# Minibinder design against the peptidase M15A C-terminal domain-containing protein

The target is a peptidase M15A C-terminal domain-containing protein.

Target sequence: MMNDNLFNEIDLSERLSPHFTVGEMMRSGEAVKRRIKNVPKTEGRDGEVLREEVMENLKALCECVLEPLRRHVGRVIVTSGYRSPVLNKAIHGAFDSQHLRGEAVDIHVTGAEMCRKYATVLRQTDFDQMILEPLEATCKRWIHISYRRDGRNRHQILGEK

Starting binder sequence: QRAYDAAARIDARAGYDLYRAAYTNIVQSSSPMTEEELRARLRALREEVMRRYPGVFSEEDFQ

Backbone model:
């Protein structure tokens, strides 16, 4: 039996929205490498955002941002979604990262044309923050995109020019 | 020879995850910075990941 323990407590096949699953948002190769259980806890330390809130934030992000994107560009590949506090620290994420709350995803793009196409669609959503790598950067591009369920979305776009 | 090419692949994933997270952190903190300061911070990050993960990042990756 392989290492089933990382996700035994949560149904990874459950859908957050028509085309996005719980498992997609929890997936982390770094978590597997370090044997970090990257799922939101039902109980935790003071200040930790817990499973119920994380799942509601992810559902909102999927419905309001990712599903609209998918309808225009096809399959969307999430490279990072929810990050537990241990995982976020291990990869030097910001202590107040929106990934800790299930409010952000990093999505894969191949090259500058795909990045512009995605950004054009994402600009039409009620997103909170979009971070674009400079178009001249070459190898493994991504877009960081976030959404706040409380409706205080900034429509902020950041990145080097 | 090399018993664990898997170790090199694991280092690549770690390097890219660190780069993405640190890049996001710098850019999210950029509001008080001038363009020159932001470029300097991002250049320093690129130099750091090339030094720490020499088989994973090269100057070609950042041109």
């Amino acid at each position: 039996m392989m290492n089933d323990n990382l996700f035994n407590e949560i149904d990874l096949s459950e859908r957050l929205s028509p085309h996005f699953t719980v498992g997609e948002m929890m997936r982390s190769g770094e978590a597997v490498k370090r044997r970090i259980k990257n799922v939101p806890k039902t109980e935790g330390r003071d200040g930790e955002v817990l499973r119920e809130e994380v799942m509601e934030n992810l559902k909102a992000l999927c419905e309001c941002v990712l599903e609209p994107l998918r309808r225009h560009v096809g399959r969307v590949i999430v490279t990072s979604g929810y990050r537990s506090p241990v995982l976020n620290k291990a990869i030097h994420g910001a202590f107040d990262s929106q990934h800790l709350r299930g409010e952000a995803v990093d999505i894969h793009v191949t090259g500058a044309e795909m990045c512009r196409k995605y950004a054009t669609v994402l600009r039409q959503t009620d997103f909170d923050q979009m971070i674009l790598e400079p178009l001249e950067a070459t190898c493994k591009r991504w877009i960081h995109i976030s959404y706040r369920r409380d409706g205080r979305n900034r429509h902020q776009i950041l990145g080097e020019k | 020879q090399r018993a664990y090419d898997a170790a090199a692949r694991i280092d690549a994933r770690a390097g890219y995850d660190l780069y993405r997270a640190a890049y996001t952190n710098i850019v999210q903190s950029s509001s008080p910075m001038t363009e020159e300061e932001l470029r300097a911070r991002l250049r320093a990050l690129r130099e750091e990941v090339m030094r720490r993960y020499p088989g994973v990042f090269s100057e070609e990756d950042f041109q």

All structures and binding outcomes described here are computed predictions, not measurements.

Round 1. The change is D17E, in the binder's first helix, where Asp17 lies against the target's like-charged Glu30. The prediction classes it as affinity-enhancing. Glu17 hydrogen-bonds to the target's Ser28 and the backbone of Gly29 and Glu30, and packs against Ile91. The extra methylene probably lets the carboxylate trade repulsion for hydrogen bonds. This variant becomes the parent sequence.

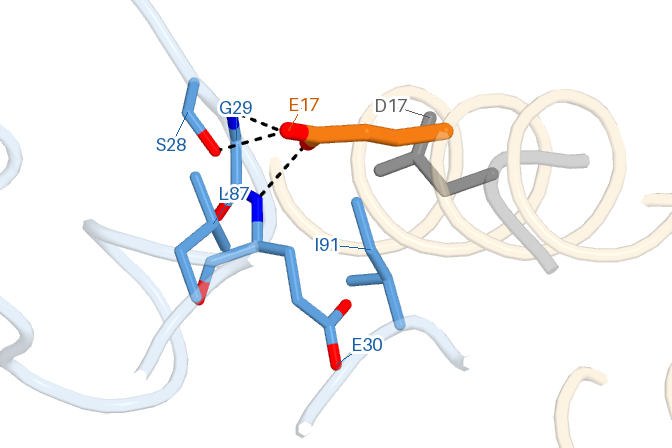
D17E beside target Ser28, Gly29, Glu30 and Ile91, with the old side chain gray, the new one orange and target residues blue. Here and below, any dashes link polar atoms that lie close in one sampled model; the description keeps to bonds found in a majority of the models.

Round 2. I10V and A14N alter first-helix residues that touch the target's Lys33 and Glu30, respectively. For this pair, predicted binding is higher. Val10 has no consistent contact, while Asn14 rests on both Gly29 and Glu30 of the target. That wider coverage may help, though neither change is tested alone. Both are carried forward.

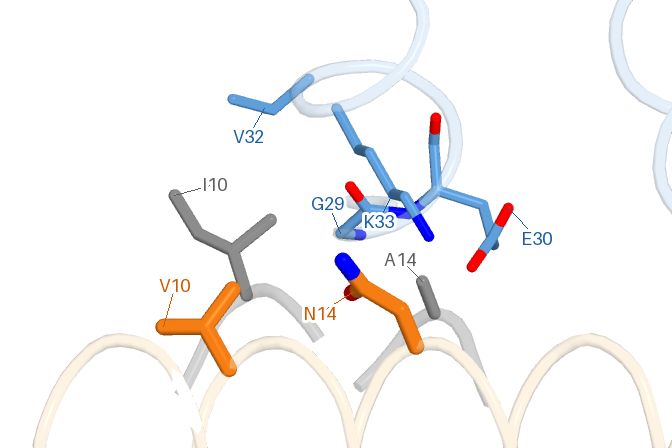
A14N and I10V with target Gly29, Glu30 and Lys33.

Round 3. R20L and V27P both fall in the first helix. Arg20 forms a salt bridge with the target's Asp106, hydrogen-bonds to the Thr79 backbone and lies on Trp142; Val27 touches target Leu158. In this variant, the predicted interaction is greatly weakened. No reliable binding arrangement emerges. Leucine cannot make arginine's polar bonds and proline tends to disrupt helices, so either could be responsible. The parent sequence stays.

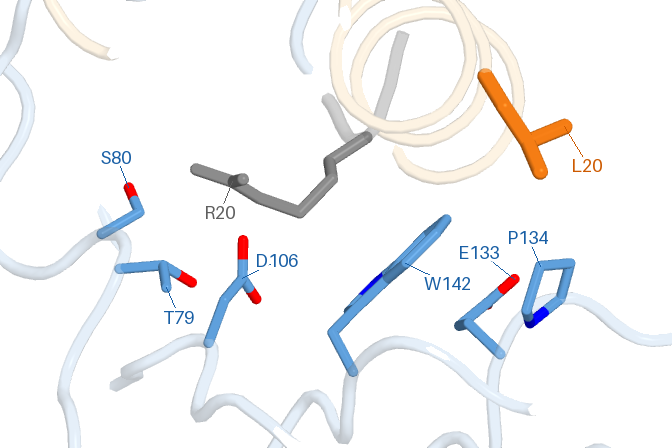
R20L laid onto the parent's pose, with target Thr79, Asp106 and Trp142.

Round 4. F62A removes a ring near the binder's C-terminus that contacts the target's Ala137. Once it is in the sequence, expected affinity is about unchanged. Ala62 makes no lasting contact, suggesting that the ring contributes little. The change is not kept.

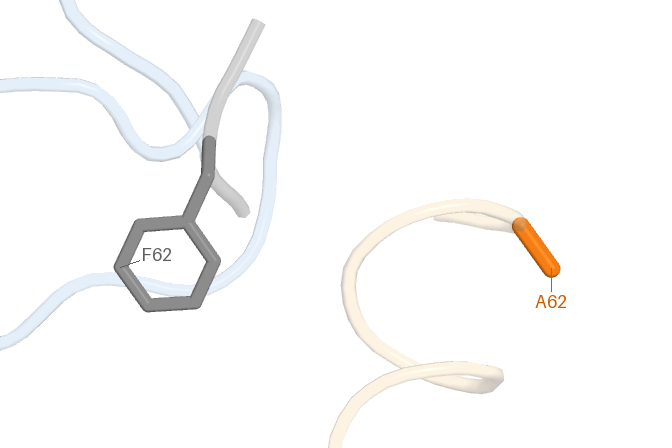
F62A, with the old binder laid onto the new pose and no target residue close enough to draw.

Round 5. Y53F and F57Y lie in the binder's closing loop. Tyr53 grazes the target's Glu30, Lys33 and Arg34, and Phe57 has no regular partner. Predicted binding after these changes is weaker. Phe53 makes no stable contact and Tyr57 meets target Lys140, while the binder's Asn14 and Leu18 lose target Gly29 and His92, respectively. The loop changes may shift the first helix, but their effects cannot be separated. Both are dropped.

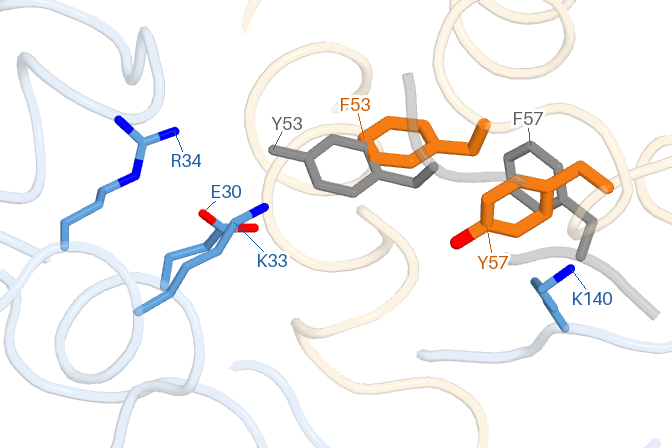
Y53F and F57Y with target Glu30, Lys33, Arg34 and Lys140.

Round 6. Y16R replaces a first-helix tyrosine that rests on the target's Arg141 and Trp142. The prediction classes it as strongly affinity-reducing. The binder has no dependable placement, plausibly because a positive charge now faces Arg141 and the aromatic packing is gone. The parent sequence stays.

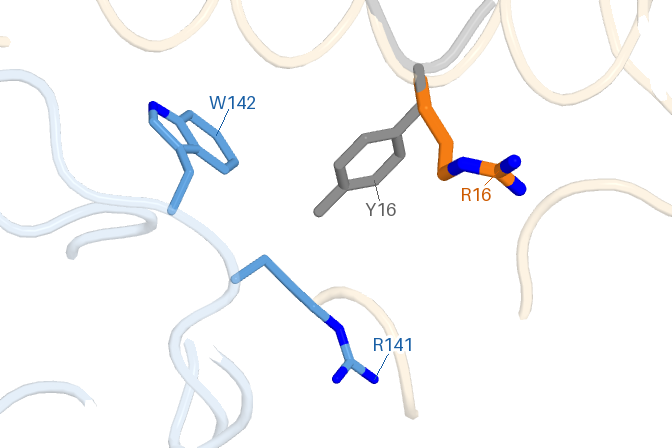
Y16R laid onto the parent's pose, with target Arg141 and Trp142.

Round 7. N14A and A21G shorten two first-helix residues: Asn14 touches the target's Gly29 and Glu30, and Ala21 sits on target Ile91. For this pair, predicted binding is much lower. Ala14 keeps only Glu30, and Gly21 merely brushes Ile91 and its surroundings. Glycine gives up a hydrophobic methyl group and favors helices less, which may add to the loss at position 14. Neither change is kept.

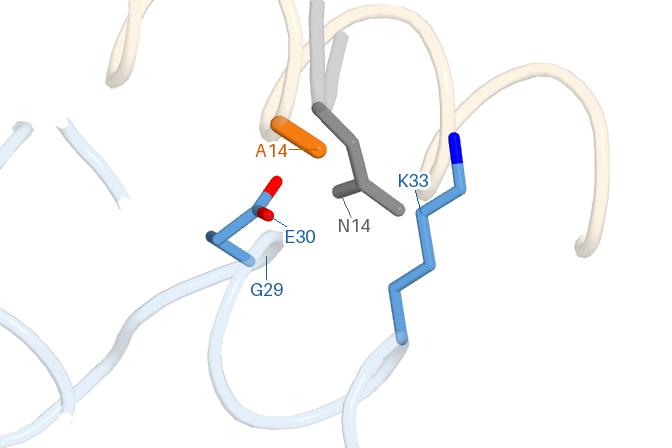
N14A with target Gly29, Glu30 and Lys33.

Round 8. A21I and T24K enlarge first-helix residues, with Ala21 facing the target's Ile91 and Thr24 its Ile131 and His144. In this variant, the modelled interaction is sharply weakened. Ile21 still meets Ile91. Lys24 leaves Ile131 and bonds with target Asp106 and His144, but approaches the positive Arg83, and the binder's Asn14 loses its contacts. Crowding or repulsion may outweigh the new bonds. Both changes are dropped.

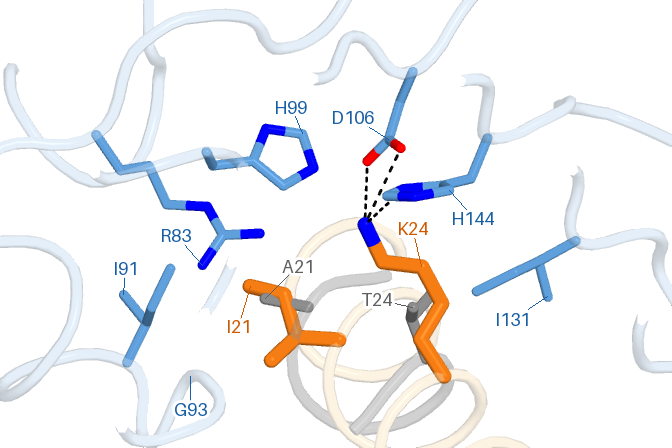
T24K and A21I with target Arg83, Ile91, Asp106, Ile131 and His144.

Round 9. G15P and Q28S are both in the first helix. Gly15 only skims the target's Glu30, whereas Gln28 hydrogen-bonds to target Gln129 and packs against Ile131. Once both are in the sequence, expected affinity is far lower. Pro15 gains nothing, and Ser28 barely reaches the former partners of Gln28. A lost hydrogen bond, a distorted helix or both could explain this. The parent sequence stays.

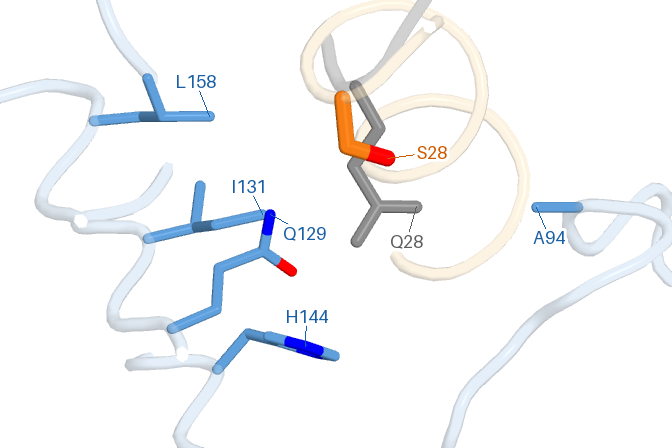
Q28S with target Gln129, Ile131 and Leu158.

Round 10. Y16E puts an acid in place of the ring lying on the target's Arg141 and Trp142. Predicted binding after this change is about the same. Glu16 forms a salt bridge with Arg141, which may compensate for the lost packing and fits the idea that Arg16 is repelled. The change is not kept.

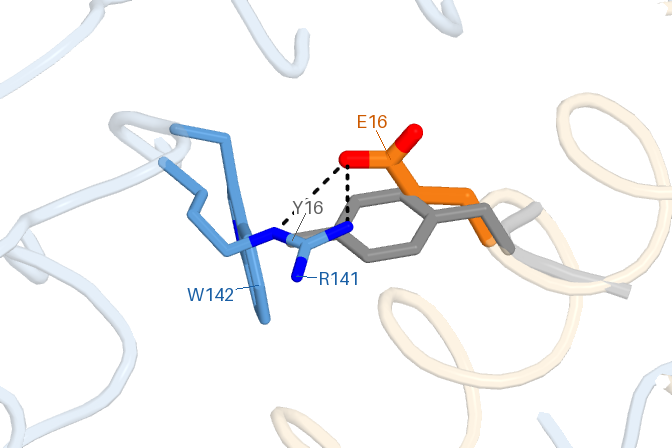
Y16E with target Arg141 and Trp142.

Round 11. Y16W swaps the same tyrosine, next to the target's Arg141 and Trp142, for a larger aromatic residue. The prediction classes it as affinity-enhancing. Trp16 keeps both partners, and the binder's Arg20 gains a hydrogen bond to target Thr79. The broad indole probably offers more surface for aromatic and cation–π packing. This variant becomes the parent sequence.

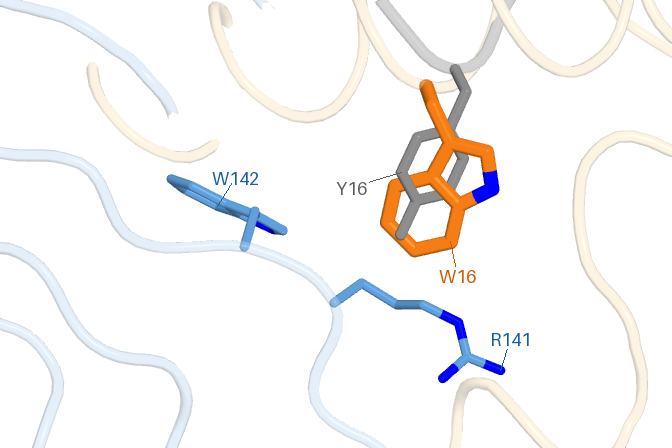
Y16W with target Arg141 and Trp142.

Round 12. A22E and Q28L alter the first helix, where Ala22 lightly touches the target's Ile91 and His92, and Gln28 bonds to target Gln129 and contacts Ile131. For this pair, predicted binding is far lower. No trustworthy complex results. Leucine cannot supply the hydrogen bond, echoing round 9, but a new charge near Ile91 could also be the cause. Both changes are dropped.

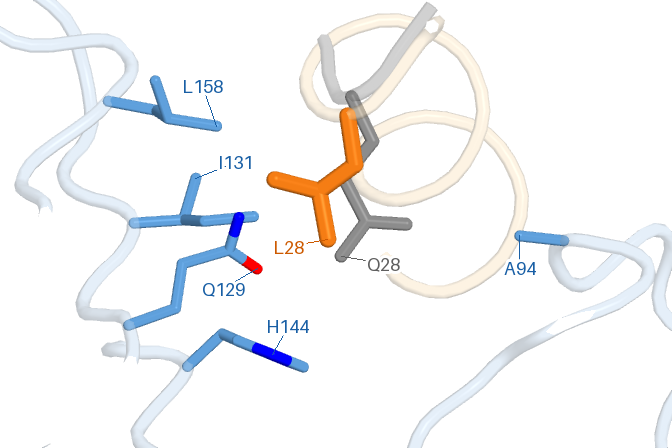
Q28L laid onto the parent's pose, with target Gln129, Ile131 and Leu158.

Round 13. E17S and A21F affect the first helix's contacts with the target's Ser28–Glu30 stretch and Ile91, respectively. In this variant, the predicted interaction is greatly weakened. Ser17 hydrogen-bonds only to target Glu30, Phe21 spans Glu30 and Ile91, and the binder's Asn14 loses its contacts. Serine seems too short to replace the glutamate, and the ring may displace the helix. The parent sequence stays.

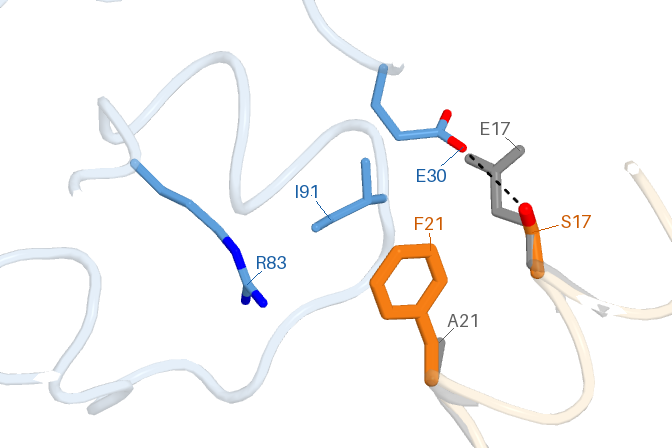
E17S and A21F with target Glu30, Arg83 and Ile91, the old binder laid onto the new pose.

Round 14. E35D and R52Q lie in the second helix, where Glu35 and Arg52 just reach the target's Lys161 and His92, respectively. Once both are in the sequence, expected affinity is essentially unchanged. Asp35 has no steady partner, and Gln52 hydrogen-bonds to target Arg34, while the binder's Asp61 loses its salt bridge to target Arg141. Gains and losses may cancel. Neither change is kept.

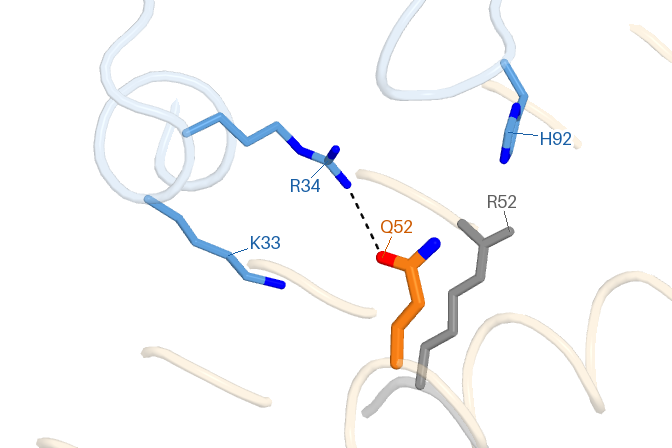
R52Q with target Lys33, Arg34 and His92.

Round 15. N25V replaces a first-helix asparagine that hydrogen-bonds to the target backbone at His92 and Gly93 and packs against Gly93 and Ala94. Predicted binding after this change is much weaker. Val25 retains the packing but cannot form those bonds, so the amide is probably what matters. The parent sequence stays.

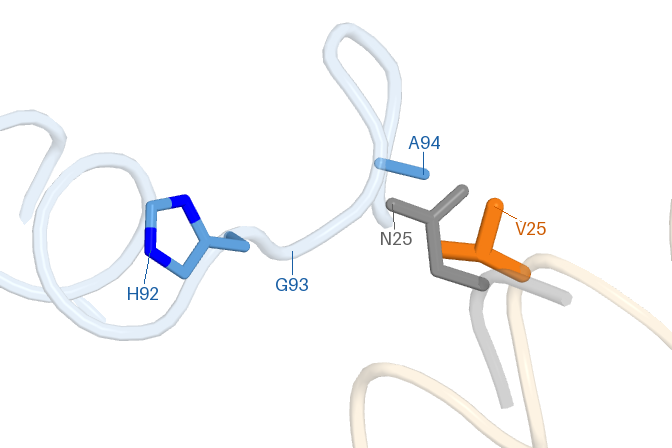
N25V with target His92, Gly93 and Ala94.

Round 16. L18M alters a first-helix leucine that lies against the target's Ile91 and His92. The prediction classes it as roughly affinity-neutral. Met18 keeps both contacts, suggesting that either hydrophobic side chain fits. The change is not kept.

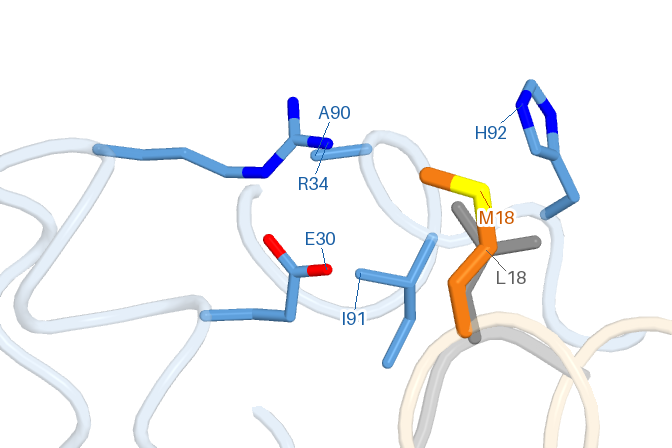
L18M with target Ile91 and His92.

The best design overall comes from round 11 and carries I10V, A14N, Y16W and D17E. It is predicted to bind far better than the start, with a confidently modelled interface.

Final binder sequence: QRAYDAAARVDARNGWELYRAAYTNIVQSSSPMTEEELRARLRALREEVMRRYPGVFSEEDFQ

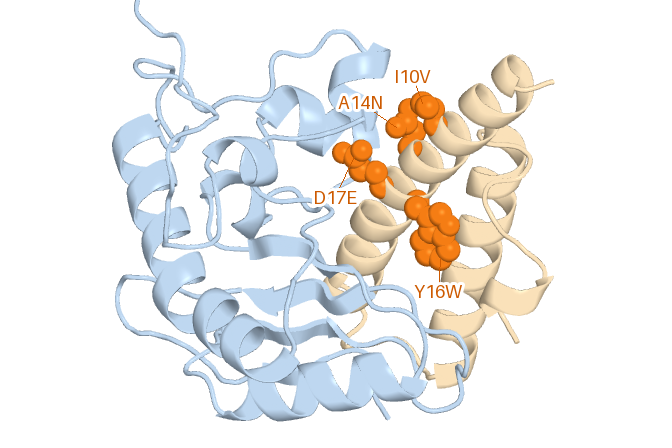
The final complex, with the target pale blue, the binder pale orange and side chains that differ from the start as orange spheres.

The predictions favor an interface carried by the binder's first helix. The clearest preferences, from single changes, are Trp16 against the target's Arg141 and Trp142, Glu17 reaching target Ser28 and the nearby backbone, and Asn25 bonding to the target backbone at His92 and Gly93. Binder position 18 accepts leucine or methionine against target Ile91 and His92.

Paired changes give less certain support for Asn14 over target Gly29 and Glu30, Arg20 paired with target Asp106, a small Ala21 on target Ile91, Thr24 against target Ile131 and His144, and Gln28 bonding to target Gln129. The binder's loop also contributes contacts, Tyr53 with target Glu30 and Asp61 with target Arg141, while binder positions 35, 52 and 62 tolerate the changes tried.

The predictions argue against arginine at binder position 16 and against losing the amide at 25. More tentatively, they disfavor proline in the first helix, glycine or bulky residues at 21, lysine at 24, and replacements that remove the polar bonds at 17, 20 or 28.